The starting design is an 87-residue minibinder that lays two helices across the strands and loops of a bacterial YdhG-like domain-containing protein.

Target sequence: MNAKPTDIDGYLSAVPDDARATLEKLRRTIKAVAPGAVESVSYGVPTFKYQGRPLIYIGAAKNHCAIYGMNVGAYQDELAAYDTAKGTIRFPPNEPPPKALVKKLVSDRLAEIDAAATGRKRKKPDPGTPVRRRPPGEGESVRATRAEGGMDAGAST

Starting binder sequence: GELVEEFFEQVVDFIVPLMEDLQGNPPTPEEVLEFVKDHRDDIKEHLPYYPEQLGEPSPFGGPEELYEALLEHFPEFVEKVLKERAQ

Modelled complex:
Amino acid sequence: MNAKPTDIDGYLSAVPDDARATLEKLRRTIKAVAPGAVESVSYGVPTFKYQGRPLIYIGAAKNHCAIYGMNVGAYQDELAAYDTAKGTIRFPPNEPPPKALVKKLVSDRLAEIDAAATGRKRKKPDPGTPVRRRPPGEGESVRATRAEGGMDAGAST
Amino acid sequence: GELVEEFFEQVVDFIVPLMEDLQGNPPTPEEVLEFVKDHRDDIKEHLPYYPEQLGEPSPFGGPEELYEALLEHFPEFVEKVLKERAQ
């Protein structure tokens, strides 16, 4: 019992063979993108932490695999074919998300962790900031159209 | 306020599907509360970083206060959310 949370291999020994193969592929992809990440178990599932912060969670159920703790709304187009809840992506063991999508999920989360660690360097909106395609319901993808930068520059230091 | 409810909803959106997968059926509000208690350390470590999903800092200050607010109000909130989703 002591080995279950610190030993993803112990977790994987209890999952079906097809789920194990897929979770091992996810594990390799995660580690390739985030070589500084540490494996652990939280909430009873394989967990990857970067600099002490949760990076991504993965796991298996009876008939599917899943990624947990995800901001699904940011990836609606890429996830249109998957069974999603607001924080969870579920997929058949033999149809995992494409490697490129997994890499993007991990990379985006790494950037969030890095930004939180450096704190407060909010760049002013600049014309070069790309506008990613987003559902129209969010407006202009948060492009700053206000004088926010000018006022903030005076207050920041 | 609304930020508290949004935070609790994000916790429900994370924990409920995970528990469904672990136990093979939807959890009851009581089971969710016990899970939160059983994973106190992980939840407290996780909570300071949830503001990124809410877009704003926690309204309760530190992780201990947020965890205690979670325990106090979460059973009622989970019951409400589960009823709304069943309809």

On the binder's first helix, Phe14 and Leu18 rest against target Tyr43 and Tyr68, while Glu20 and Asp21 form salt bridges with target Arg90. The second helix gathers Phe35, His39, Asp42 and Ile43 around target Tyr43, then continues toward the target's Lys49 and Arg53. All structures and binding outcomes here are computed predictions, not measurements.

## Variant 1: F14L+P17E+H39Y

Binder Phe14 starts out against target Tyr43, Tyr57, Tyr68 and Gly69. Pro17 contacts target Thr88 and Arg90, and His39 leans on target Tyr43. The predicted call for replacing all three: better. This becomes the best design so far.

Glu17 hydrogen-bonds to the target backbone at Lys86, Gly87 and Thr88, and to the Thr88 side chain. Tyr39 reaches target Lys4, Tyr43 and Gly44, while Leu14 only grazes target Gly69. As the binder shifts, its Asp13 gains a salt bridge to target Lys86 and its Glu20 loses the one to Arg90. A carboxylate suits a loop's backbone amides, but the three substitutions cannot be credited separately.

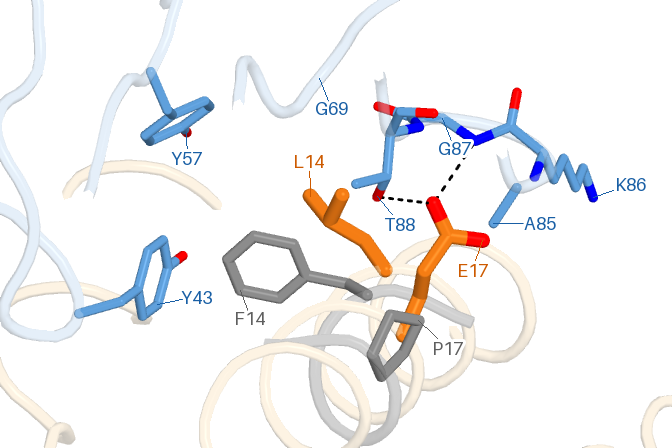
P17E and F14L, with old side chains in gray, new ones in orange and target residues, including Tyr57, Lys86 and Thr88, in blue. Here and below, any dashes link polar atoms that lie close in one sampled model; the description keeps to bonds found in a majority of the models.

## Variant 2: L22E

Leu22, on the first helix, rests against target Ala61. Compared with the best design so far, the modelled outcome for L22E is a loss.

Glu22 only brushes target Lys62 and Asn63, and the shifted helix loses polar bonds to target His64, Lys86 and Gly87. A charged group is probably a poor partner for alanine's methyl.

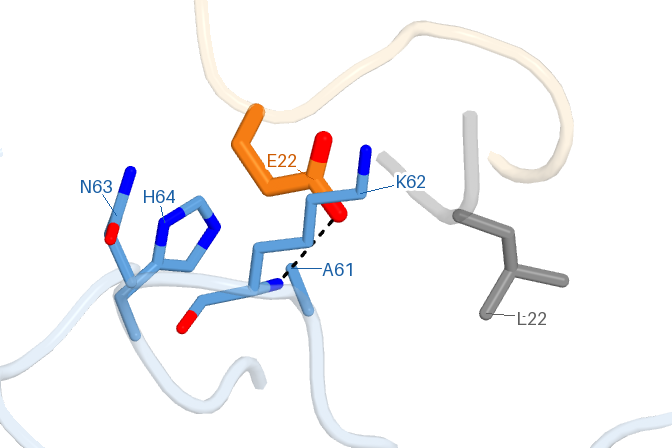
L22E near target Ala61, Lys62 and Asn63, with the old binder overlaid on the new pose.

## Variant 3: D42M

On the second helix, Asp42 touches target Ser42 and Tyr43 and hydrogen-bonds to the latter's backbone. With D42M, predicted target engagement is sharply reduced.

The binder adopts a different pose, with Met42 against target Tyr43, Tyr57 and Tyr68. Methionine cannot reproduce aspartate's hydrogen bond, which likely helps position this helix.

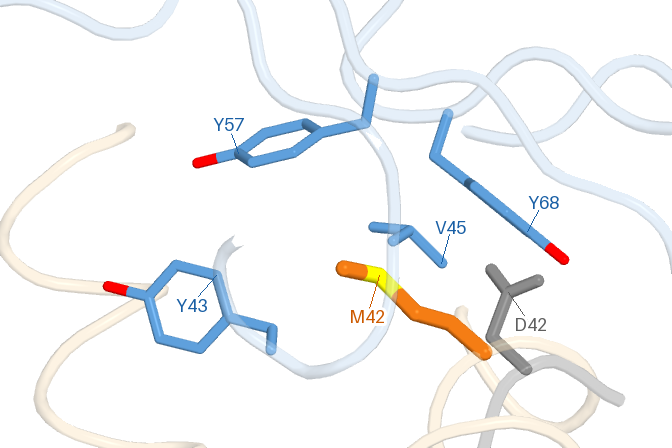
D42M among target Tyr43, Tyr57 and Tyr68, with the old binder overlaid on the new pose.

## Variant 4: Y39Q+R40Y+E52N

All three sites are on the second helix. Tyr39 contacts target Lys4, Tyr43 and Gly44, Arg40 has no lasting partner, and Glu52 skims target Arg120. Binding after these substitutions is expected to weaken.

Gln39 still touches target Tyr43 and bonds to its backbone, but gives up Lys4 and Gly44. Binder Tyr40 and Asn52 make no stable target contact. Losing the broad ring at position 39 is one plausible cause.

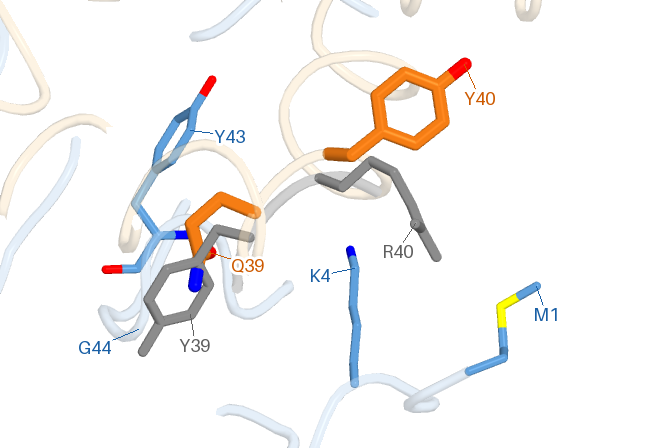
Y39Q and R40Y, shown with target Lys4, Tyr43 and Gly44.

## Variant 5: L22F

Binder Leu22, the neighbor of target Ala61, becomes aromatic. The computed call: no real difference, so leucine stays.

Phe22 reaches target Val45, while the binder loses its hydrogen bond to target Lys4 and its contact with Gly44. This spot appears to accept a larger nonpolar side chain without rewarding it.

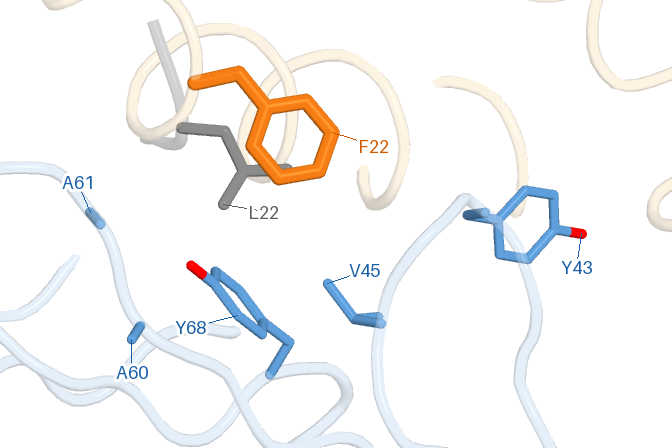
L22F beside target Val45, Ala60 and Ala61.

## Variant 6: E17K+L22F+D42Y

Binder Glu17 holds the target's Lys86 loop, Leu22 meets target Ala61, and Asp42 bonds to the backbone of target Tyr43. Against the best design so far, the predicted outcome is a large loss.

The binder cannot be placed reliably, so its new contacts are unknown. Since L22F alone is tolerated, suspicion falls on the charge reversal at 17, the bulky ring at 42, or both.

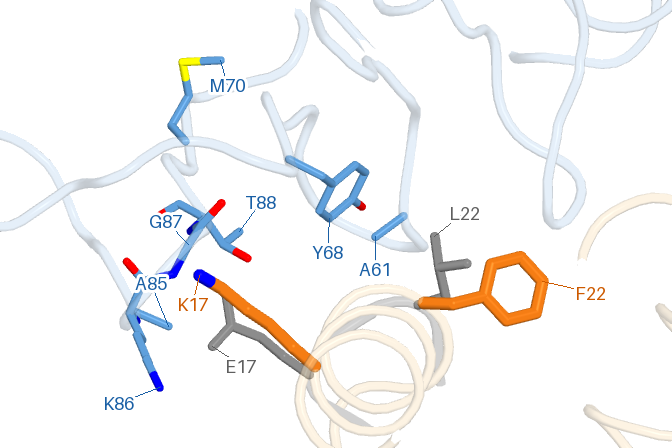
L22F and E17K superimposed on the earlier pose, near target Ala61, Lys86 and Thr88.

## Variant 7: E17R

Binder Glu17, hydrogen-bonded along target Lys86, Gly87 and Thr88, now changes alone. The modelled effect of E17R is reduced engagement.

Arg17 lies against target Lys86 but keeps none of those bonds. Arginine's side chain donates hydrogen bonds, whereas this loop seems to want an acceptor, and its positive charge is also a poor match for lysine.

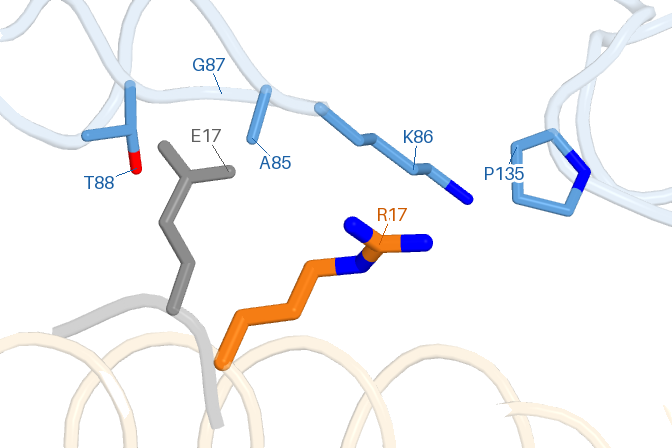
E17R beside target Ala85, Lys86, Gly87 and Thr88.

## Variant 8: D13N

Asp13, on the first helix, forms a salt bridge with target Lys86. Predicted binding after D13N is essentially unchanged, and aspartate is kept.

Asn13 still touches target Lys86 without the charge pairing. That bridge apparently adds little, as is common when water competes for both partners.

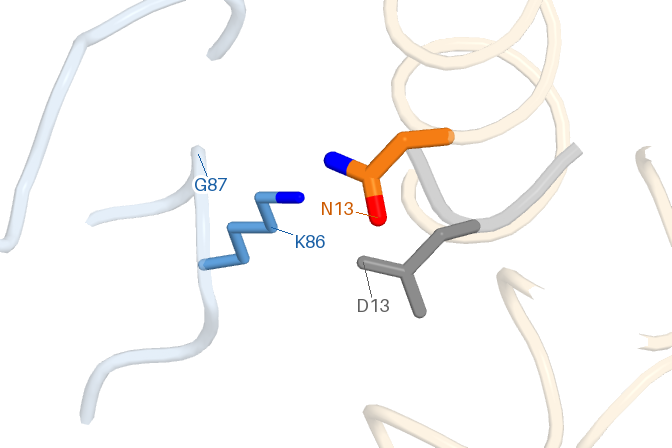
D13N next to target Lys86 and Gly87.

## Variant 9: Y39L+H46M+L54K

Along the second helix, Tyr39 touches target Lys4, Tyr43 and Gly44. His46 hydrogen-bonds to target Tyr43 and sits against Pro54 and Tyr57, while binder Leu54 has no regular target contact. The predicted call: much worse.

No dependable pose emerges. Removing two rings and a hydrogen bond around target Tyr43 could be responsible, though the new lysine might also disturb the binder's fold.

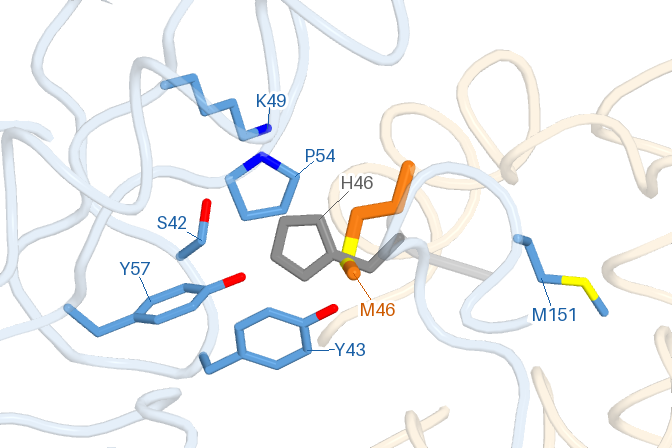
H46M with target Tyr43, Pro54 and Tyr57.

## Variant 10: L18F+D21G+E52W

Binder Leu18 nestles against target Tyr43 and Tyr68. Asp21 hydrogen-bonds to target His64 and Tyr68 and pairs with Arg90, and binder Glu52 grazes target Arg120. Relative to the best design so far, the computed outcome is a heavy loss.

The binder sits differently. Phe18 meets target Tyr43, Tyr57 and Tyr68, Gly21 offers only a backbone bond to target His64, and Trp52 finds no steady partner. Glycine removes the carboxylate and tends to destabilize helices, making it a likely but unisolated cause.

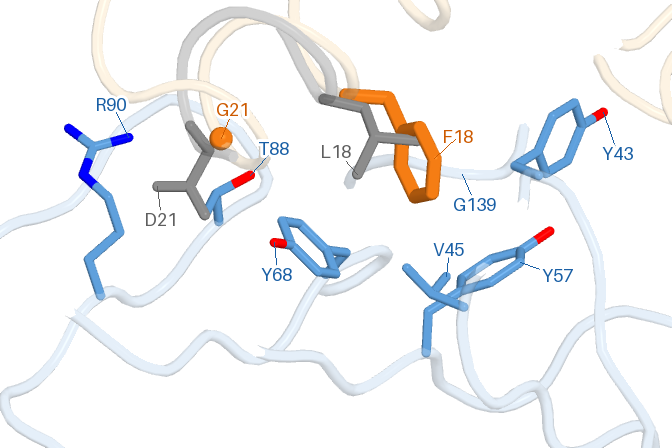
D21G and L18F near target Tyr43, Tyr68 and Arg90, with the old binder overlaid on the new pose.

## Variant 11: D21N+D42T+L47F

Binder Asp21 links target His64, Tyr68 and Arg90, while Asp42 holds the backbone of target Tyr43. Binder Leu47 has no persistent target contact. Predicted engagement drops steeply when all three change.

The pose is too uncertain to read. Both aspartates become neutral residues of similar size, hinting that their carboxylates matter, although L47F may contribute too.

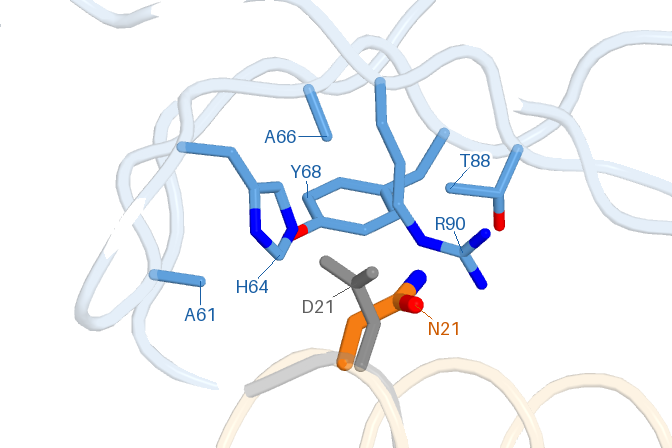
D21N superimposed on the earlier pose, among target His64, Tyr68 and Arg90.

## Variant 12: D21Y+D41Y+I43K

Binder Asp21, the partner of target His64, Tyr68 and Arg90, changes alongside two second-helix residues: Asp41, which has no steady contact, and Ile43, which touches target Tyr43. Binding afterward is expected to be far weaker.

Again, there is no trustworthy placement. Tyrosine may crowd the polar site at 21, and lysine brings charge into a nonpolar contact at 43.

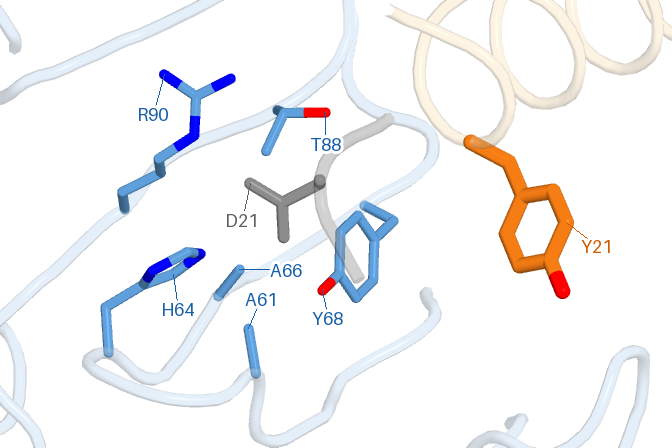
D21Y superimposed on the earlier pose, among target His64, Tyr68 and Arg90.

## Variant 13: Y49T

Tyr49, on the second helix, touches target Arg53 in the starting design but has no stable contact in the best design so far. The modelled call for Y49T: better, and it is carried forward.

Thr49 settles against target Arg53 as the pose shifts, while binder His46 loses its packing against target Tyr43 but keeps the hydrogen bond. A compact side chain may let this part of the helix seat more comfortably.

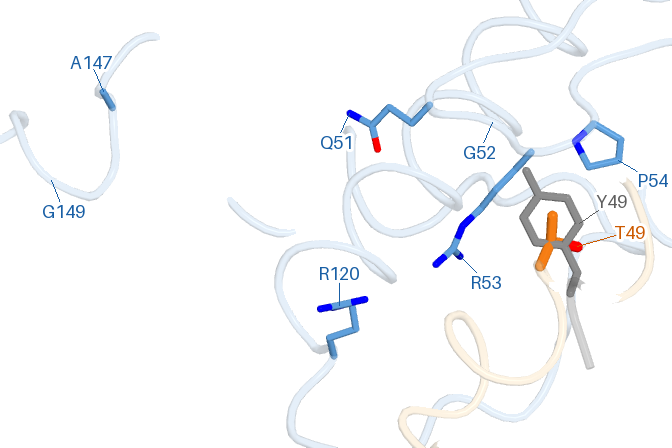
Y49T near target Gly52, Arg53 and Pro54.

## Variant 14: L18R

In the updated design, binder Leu18 lies among target Tyr43, Val45 and Tyr68. Against that design, the predicted outcome for L18R is a large loss.

Arg18 hydrogen-bonds to target Tyr68 and the Ala60 backbone, but both it and binder Ile15 lose touch with target Tyr43. The new bonds probably fail to repay the cost of putting a charge in a hydrophobic patch.

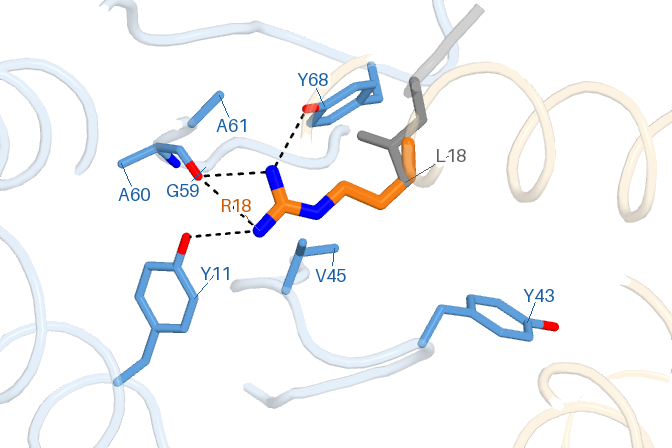
L18R among target Tyr43, Val45, Ala60 and Tyr68.

## Variant 15: L18R+T49S+P59E

Binder Leu18 contacts target Tyr43, Val45 and Tyr68, Thr49 touches target Arg53, and Pro59, in a binder loop, has no consistent partner. The computed effect of replacing them is reduced engagement.

Arg18 bonds as before, and Ser49 keeps target Arg53 while adding a bond to the Gly52 backbone. The loss is milder than with L18R alone, so T49S, P59E or both may partly compensate.

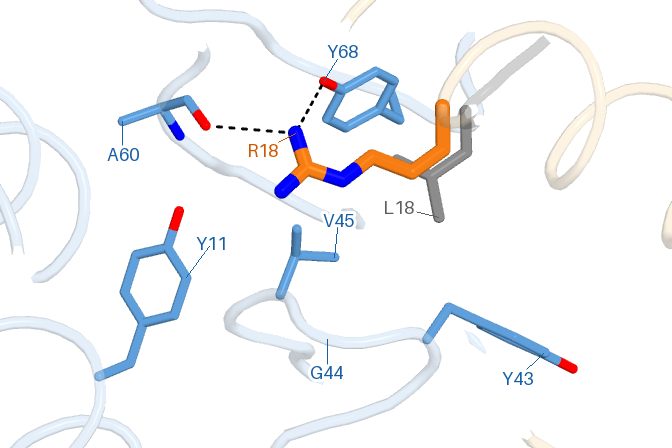
L18R with target Tyr43, Gly44, Val45 and Tyr68.

## Variant 16: L18R+I43A+T49S

Binder Leu18 and Ile43 touch target Tyr43 from separate helices, and Thr49 meets target Arg53. Predicted binding after these substitutions is greatly reduced.

Arg18 bonds to target Tyr11, Ala60 and Tyr68, but Ala43 hardly reaches target Tyr43 and Ser49 has no lasting contact. Thinner packing around that tyrosine may add to the cost of the arginine.

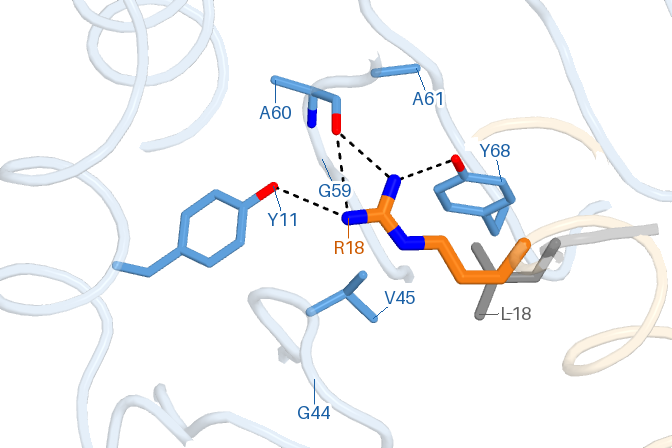
L18R with target Tyr11, Val45, Ala60 and Tyr68.

## What this target wants

The best design overall is variant 13, which carries F14L+P17E+H39Y+Y49T. It is predicted to bind far better than the start, and its interface is modelled with confidence.

Final binder sequence: GELVEEFFEQVVDLIVELMEDLQGNPPTPEEVLEFVKDYRDDIKEHLPTYPEQLGEPSPFGGPEELYEALLEHFPEFVEKVLKERAQ

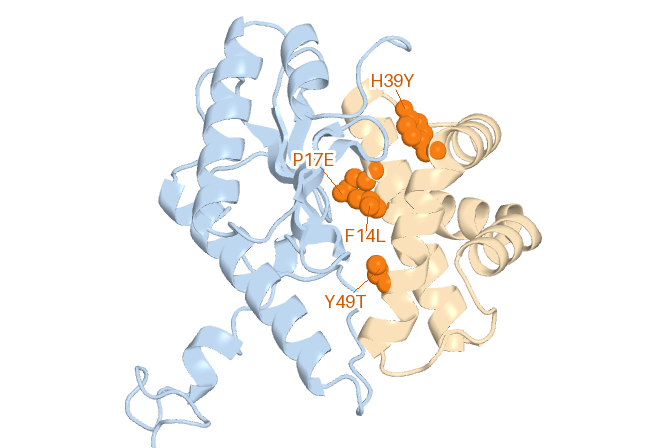
The final complex, with the target in pale blue, the binder in pale orange and side chains that differ from the start as orange spheres.

On the binder's first helix, the predictions favor a nonpolar residue flanked by acids: Leu18 against target Tyr43, Val45 and Tyr68, Glu17 at the target's Lys86 loop, and Asp21 among target His64, Tyr68 and Arg90. The case for Asp21 rests on its contacts and on combined substitutions. Position 22 accepts leucine or phenylalanine, and position 13 can do without its charge.

On the second helix, they favor Asp42 bonded to the backbone of target Tyr43, and a compact threonine at 49 beside target Arg53. Binder Tyr39, Ile43 and His46 also surround target Tyr43 and look worth keeping, though none is tested alone.

The predictions argue against positive charge at 17 or 18, negative charge at 22, replacing either aspartate at 21 or 42, and trading the packing around target Tyr43 for extra hydrogen bonds.